Sequence variants of a minibinder against a GxxExxY protein

The target is a GxxExxY protein from bacteria of the candidate phyla. The binding site centres on a β-strand near its C-terminus, together with a neighbouring helix and part of the N-terminal loop. All structures and binding outcomes described here are computational predictions, and none comes from an experiment.

Target sequence: MATNNTNKKHTVSVKVIYPELSYQIVGILFNAHKELGMYAREKQYGDYIEKALKENGVICEREFDIGGSGNIVDFLIENKIVLELKTVKEMPQDNFRQIQNYLQQTKKRLGILVNFQESHLQPKRIIRIDNV

Starting binder, 67 residues: DMTEEEFEKAFEELKKPLDYEEVLIEIYEKTKDEELRKRYVKELDEALKEKFGVNPEDMGVHVFDSQ

In the starting model, binder residues G60 to S66 pair through backbone hydrogen bonds with target R125, I127 and I129, while the binder's second helix lies against target K15, I17 and the same strand. Each mutant is compared with its parent, the best design up to that point. All mutations are in the binder.

(1) When R37Q/G60V is introduced into the parent, predicted binding declines sharply. Binder G60 is a loop residue whose backbone bonds to target R125, whereas R37, in the third helix, has no stable target contact. The mutant cannot be placed reliably on the target. A β-branched valine may restrict the loop, or removing R37 may disturb the binder's own fold, but the two effects are not separated.

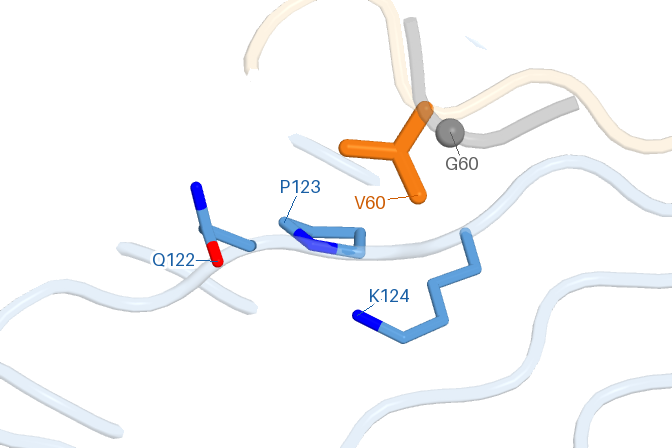
G60V near target Q122, P123 and K124, with the old side chain in gray, the new one in orange and target residues in blue. These views use one predicted model apiece and draw its polar contacts as dashes; only those that persist from model to model count as bonds in the text.

(2) Following E22R/R37L, modelled binding is greatly reduced. Binder E22, in the second helix, rests against target K15 in the parent, and the mutant has no well-defined binding mode. Arginine would place a positive charge beside that lysine. However, this mutant shares the loss of R37 with the previous one, so charge repulsion need not be the cause.

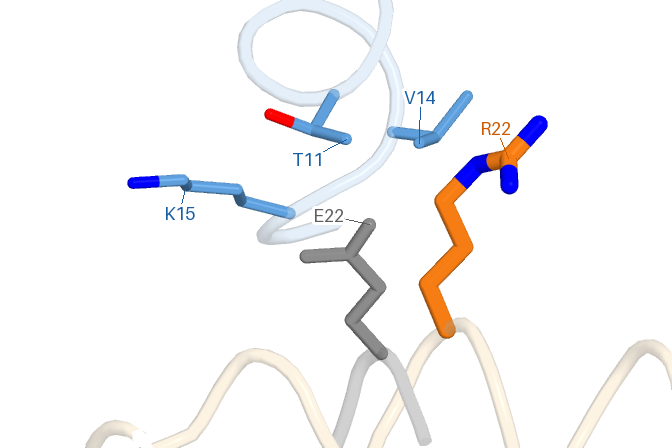
E22R, laid onto the parent's pose, with target T11, V14 and K15.

(3) The E21F/Y28Q mutant is predicted to bind less well. In the second helix, F21 keeps the contact of E21 with target I127 but cannot form its salt bridge to target R125. Q28 packs against target I129, which Y28 only grazes. Binder E22 and I25 gain contacts with the target's N-terminal loop, while E29 loses target I129 and V63 loses target I127. The missing salt bridge is a plausible cost, although neither mutation is tested alone.

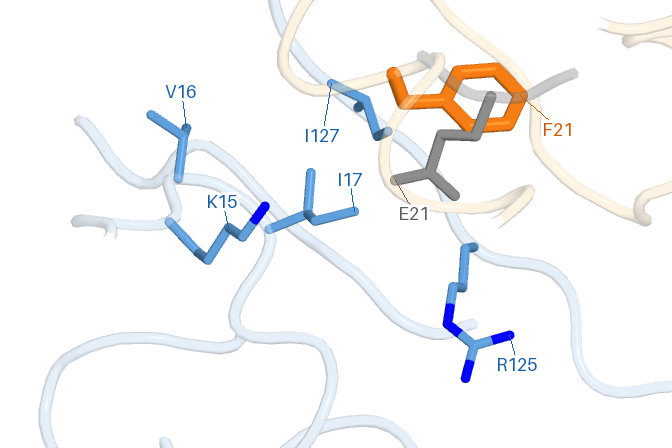
E21F among target K15, V16, I17, R125 and I127.

(4) When E29H/D65S is introduced, computed binding declines. Binder E29 packs against target I129, whereas H29 only brushes I129, D130 and V132. On the binder strand, S65 still touches target N131 but lacks the hydrogen bond made by D65. The binder also shifts: L18 and Y20 form backbone hydrogen bonds with the target loop at S13 and K15, and E22 leaves K15. These new bonds apparently do not offset the losses.

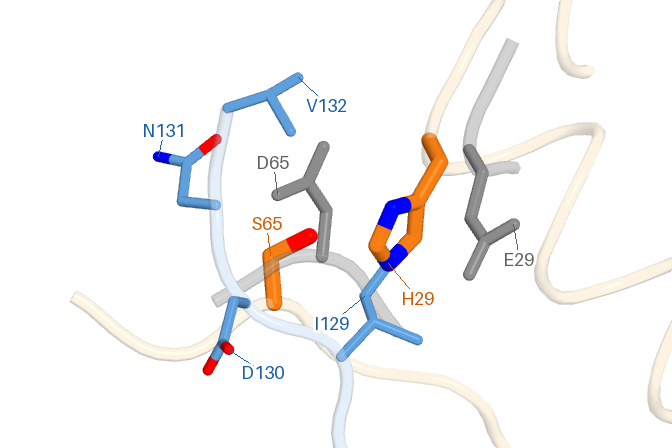
E29H/D65S, with the parent laid onto the new pose, beside target I129, D130, N131 and V132.

(5) Following R37L/S66T, predicted binding is much weaker. Binder S66, just beyond the strand, contacts target Q104 and R128 and hydrogen-bonds to the backbone of target I129. No dependable complex is obtained for the mutant. The extra methyl group of threonine could crowd this junction. Alternatively, R37 may support the binder's structure, since all three mutants that replace it lose a defined pose, though always alongside a second mutation.

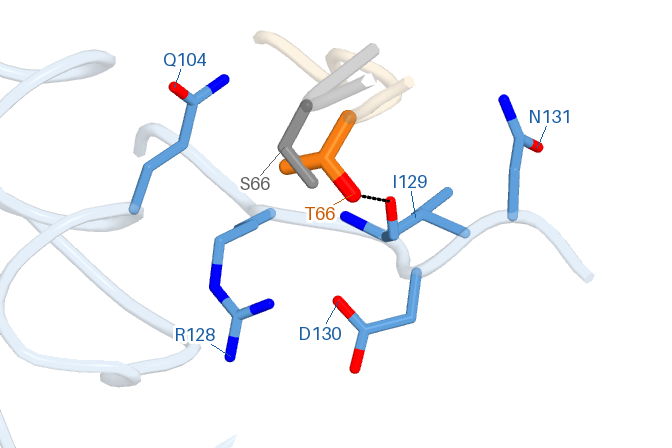
S66T with target Q104, R128, I129, D130 and N131.

(6) The D19T/Q67E mutant is expected to bind more weakly than the parent. Position 19, in the second helix, has no persistent target contact as either aspartate or threonine, and the terminal residue 67 only grazes target N131 in both forms. Binder E21 gains a contact with target V16. The contacts do not explain the decline.

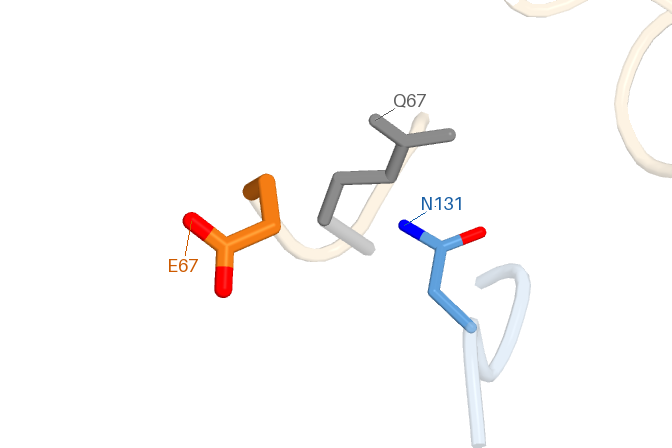
Q67E beside target N131.

(7) When V63L alone is introduced, modelled binding falls steeply. Leucine meets the same target residues as valine, I127 and I129, but the binder moves and its Y28 comes to rest on I129. Valine is compact and favours β-strand geometry, so the longer leucine probably fits less well between the paired strands and the binder helix. Hydrophobic character alone appears insufficient here.

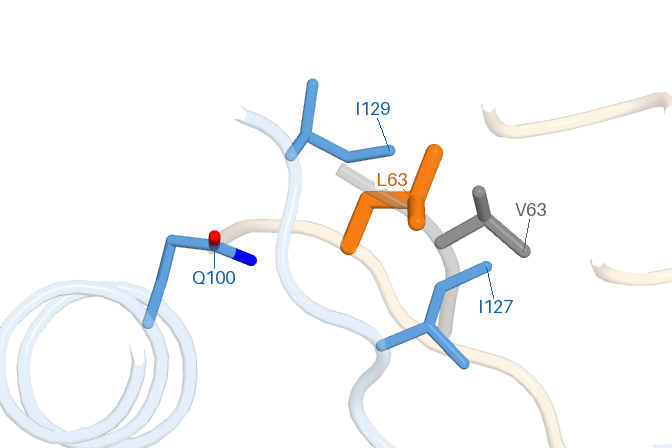
V63L with target Q100, I127 and I129.

(8) Following E22K, predicted binding is essentially unaltered, and the parent is retained. Lysine lies against target K15 just as glutamate does. Tolerance of a full charge reversal suggests that this contact owes little to electrostatic attraction. It also makes simple repulsion an unlikely explanation for mutant 2.

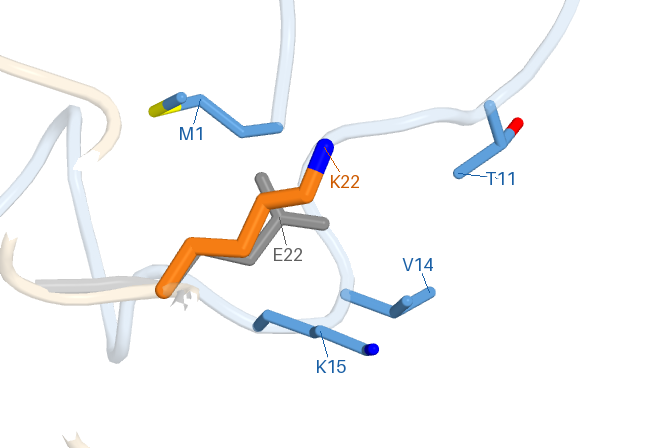
E22K near target T11, V14 and K15.

(9) The F64N/D65T mutant is predicted to bind far less well. Binder F64 sits among target Q100, L103 and Q104 on the helix and I126, I127 and R128 on the strand, and its backbone pairs with I127 and I129. Binder D65 hydrogen-bonds to target N131. The mutant adopts no reliable pose. A small polar asparagine is unlikely to replace the packing of the aromatic ring, although D65T may also contribute.

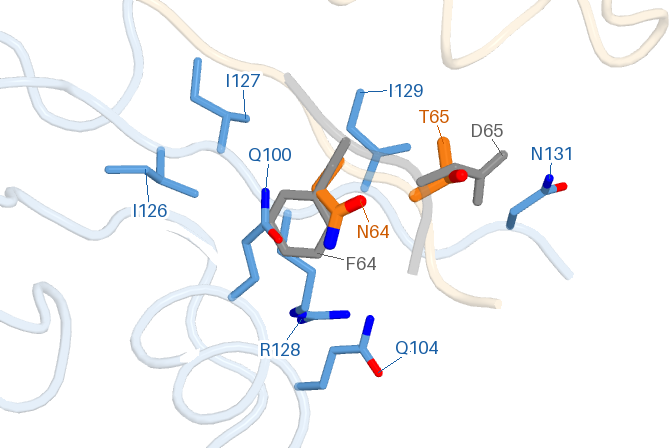
F64N/D65T with target Q100, Q104, I126 to I129 and N131.

(10) When E21P/Y28A is introduced, computed binding deteriorates markedly. In the parent, E21 forms the salt bridge to target R125 and touches I127, while Y28 lies at the margin of target I129. The mutant's position on the target is uncertain. Proline removes the charge and may distort the second helix, and alanine removes most of a large side chain from the same helix.

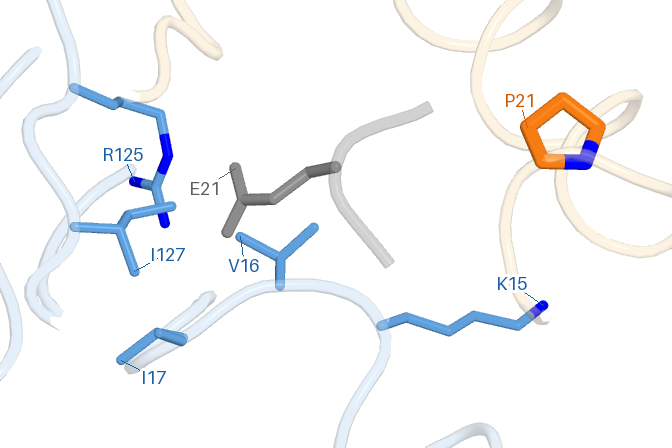
E21P, laid onto the parent's pose, with target K15, V16, I17, R125 and I127.

(11) Following E22A/G60N, predicted binding is enhanced, and this mutant becomes the parent. N60 preserves the backbone bond to target R125 and adds a side chain that both packs against and hydrogen-bonds to target K124. A22 contacts target V14, where E22 contacts K15. Binder H62 also reaches target K124, and E21 reaches target V16. An amide is a suitable partner for the lysine amino group and may account for the gain, but the two mutations are not isolated.

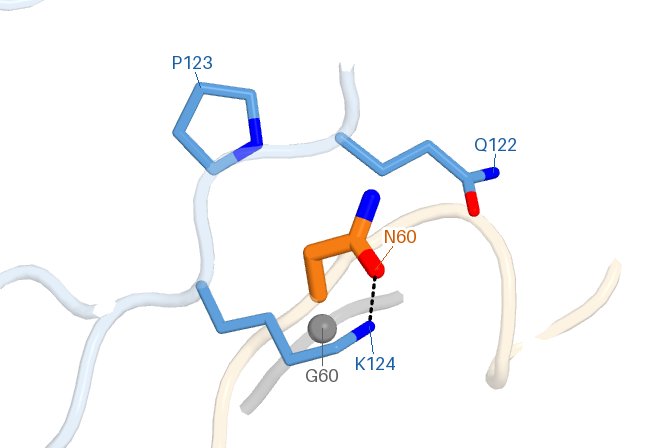
G60N beside target Q122, P123 and K124.

(12) The I25K/F64N mutant has far weaker modelled binding than the new parent. Binder I25 occupies a hydrophobic patch formed by target I17, I127 and I129, and F64 fills the space between the target's helix and strand. No credible pose remains when both become polar. Burying a lysine among isoleucines should be costly, and the result resembles that of mutant 9, which also carries F64N.

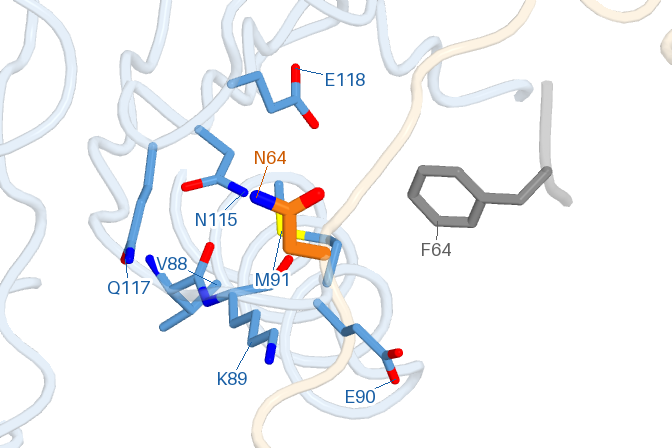
F64N, laid onto the parent's pose, with target residues including V88, K89, E90 and M91.

(13) When E13D is introduced, predicted binding holds about steady, and the mutation is not carried forward. In the first helix, binder E13 lightly touches target S13, whereas the shorter D13 packs against target V12. Binder A22 loses its contact with target V14. The charge is conserved, and this exchange of peripheral contacts seems to matter little.

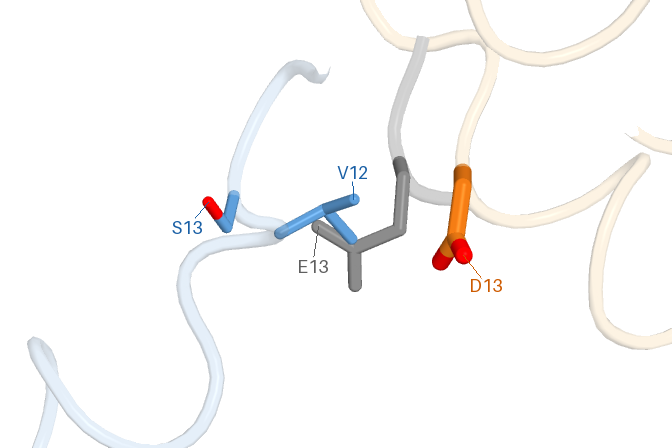
E13D near target V12 and S13.

(14) Following D65V, computed binding is enhanced, and the mutation joins E22A/G60N in the parent. Valine gives up the hydrogen bond to target N131 but still packs against that residue. The neighbouring binder residue S66 and the backbone of Q67 both gain hydrogen bonds to target Q104, while A22 loses target V14. Valine favours β-structure much more than aspartate does, so it may steady the end of the strand and position the residues that follow.

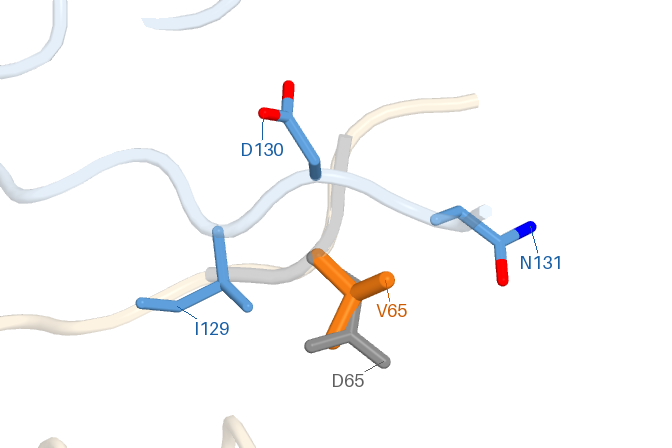
D65V with target I129, D130 and N131.

(15) The K32H/V61D mutant is predicted to bind much more weakly. Binder K32, in a loop, grazes target V132, and H32 has no lasting contact. At the start of the strand, V61 only skims target R125 and I127, whereas D61 packs against both and forms a salt bridge with R125. The binder shifts, bringing L48 onto target E20 and F52 onto target E20 and Y23. Binder E21 loses its own bridge to R125, and both E21 and I25 leave I127. The aspartate may compete for the arginine and displace the second helix.

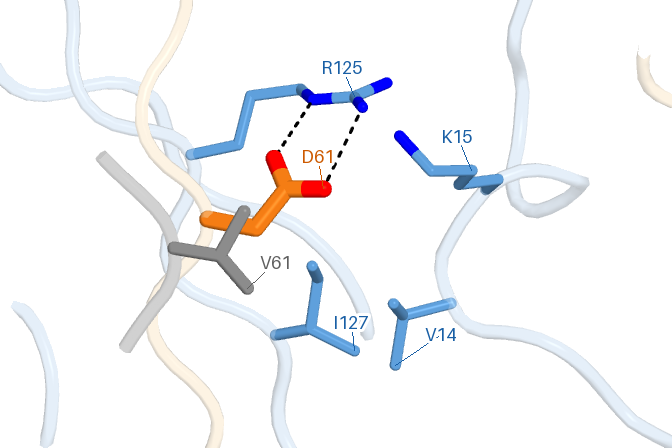
V61D with target V14, K15, R125 and I127.

(16) When V61Q/Q67H is introduced, modelled binding drops substantially. Q61 packs against target R125 but lacks the light contact of valine with I127. H67 loses the backbone hydrogen bond to target Q104, and binder S66 switches its hydrogen bond from Q104 to target R128, while still touching Q104. Both the weakened link to Q104 and a polar residue at position 61, as in mutant 15, are possible causes.

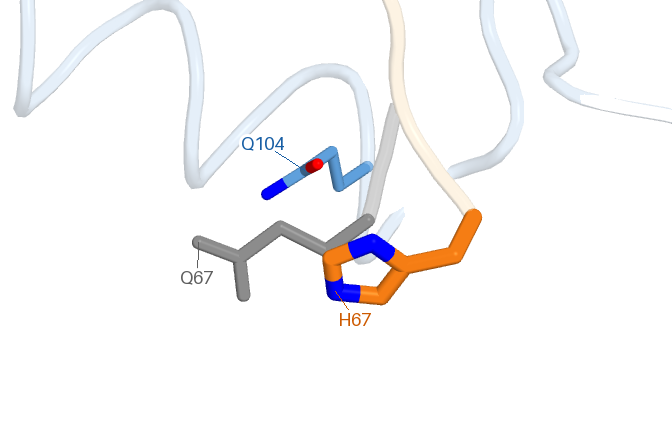
Q67H beside target Q104.

(17) Following F11L/A22G, predicted binding is enhanced, and both mutations are kept. Position 11, in the first helix, has no stable target contact before or after the change. A22 packs against target K15 in this parent, and G22 scarcely reaches it. The contacts do not account for the gain, which might reflect altered packing within the binder or more room for the target's N-terminal loop.

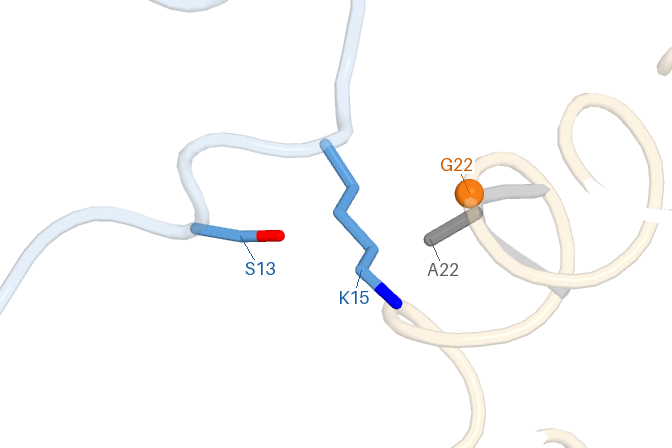
A22G near target S13 and K15.

The best design is mutant 17, which differs from the start by F11L/E22G/G60N/D65V. It is predicted to bind far better than the starting design, and its interface is modelled with confidence.

Final sequence: DMTEEEFEKALEELKKPLDYEGVLIEIYEKTKDEELRKRYVKELDEALKEKFGVNPEDMNVHVFVSQ

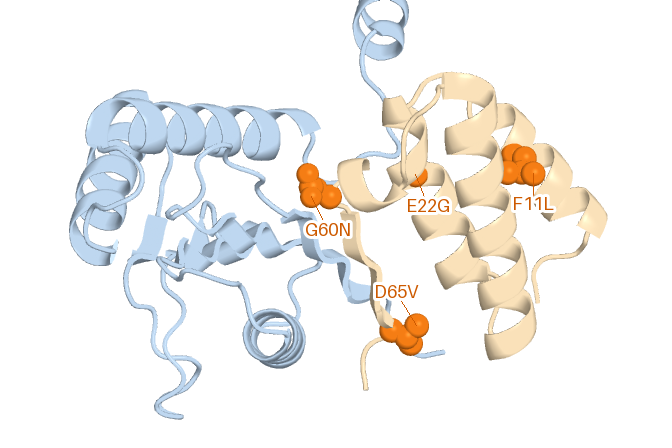
The final complex, with the target in pale blue, the binder in pale orange and the side chains that differ from the start as orange spheres.

The predictions favour a binder strand that pairs with target R125, I127 and I129 and presents hydrophobic side chains on both faces. Binder F64 supplies a large aromatic group between the target's helix and strand, H62 lies against target F96, K124 and I126, and a compact valine at 63 covers target I127 and I129. At one end, asparagine at 60 hydrogen-bonds to target K124. At the other, valine is preferred to aspartate at 65, with S66 and Q67 bonding to target Q104.

On the second helix, the favoured design keeps a hydrophobic I25 against target I17 and I127, and Y28 against target I129. Acidic residues border this patch, with binder E21, E29 and, from the first helix, E13 forming salt bridges to target R125, R109 and K15, respectively. Position 22 needs no charge and can be very small.

The clearest change to avoid is leucine at binder position 63. Evidence from double mutants, which is less certain, also argues against polar residues at 25, 61 and 64, valine at 60, threonine at 66, and replacement of E21, E29 or R37, even though R37 makes no steady contact with the target.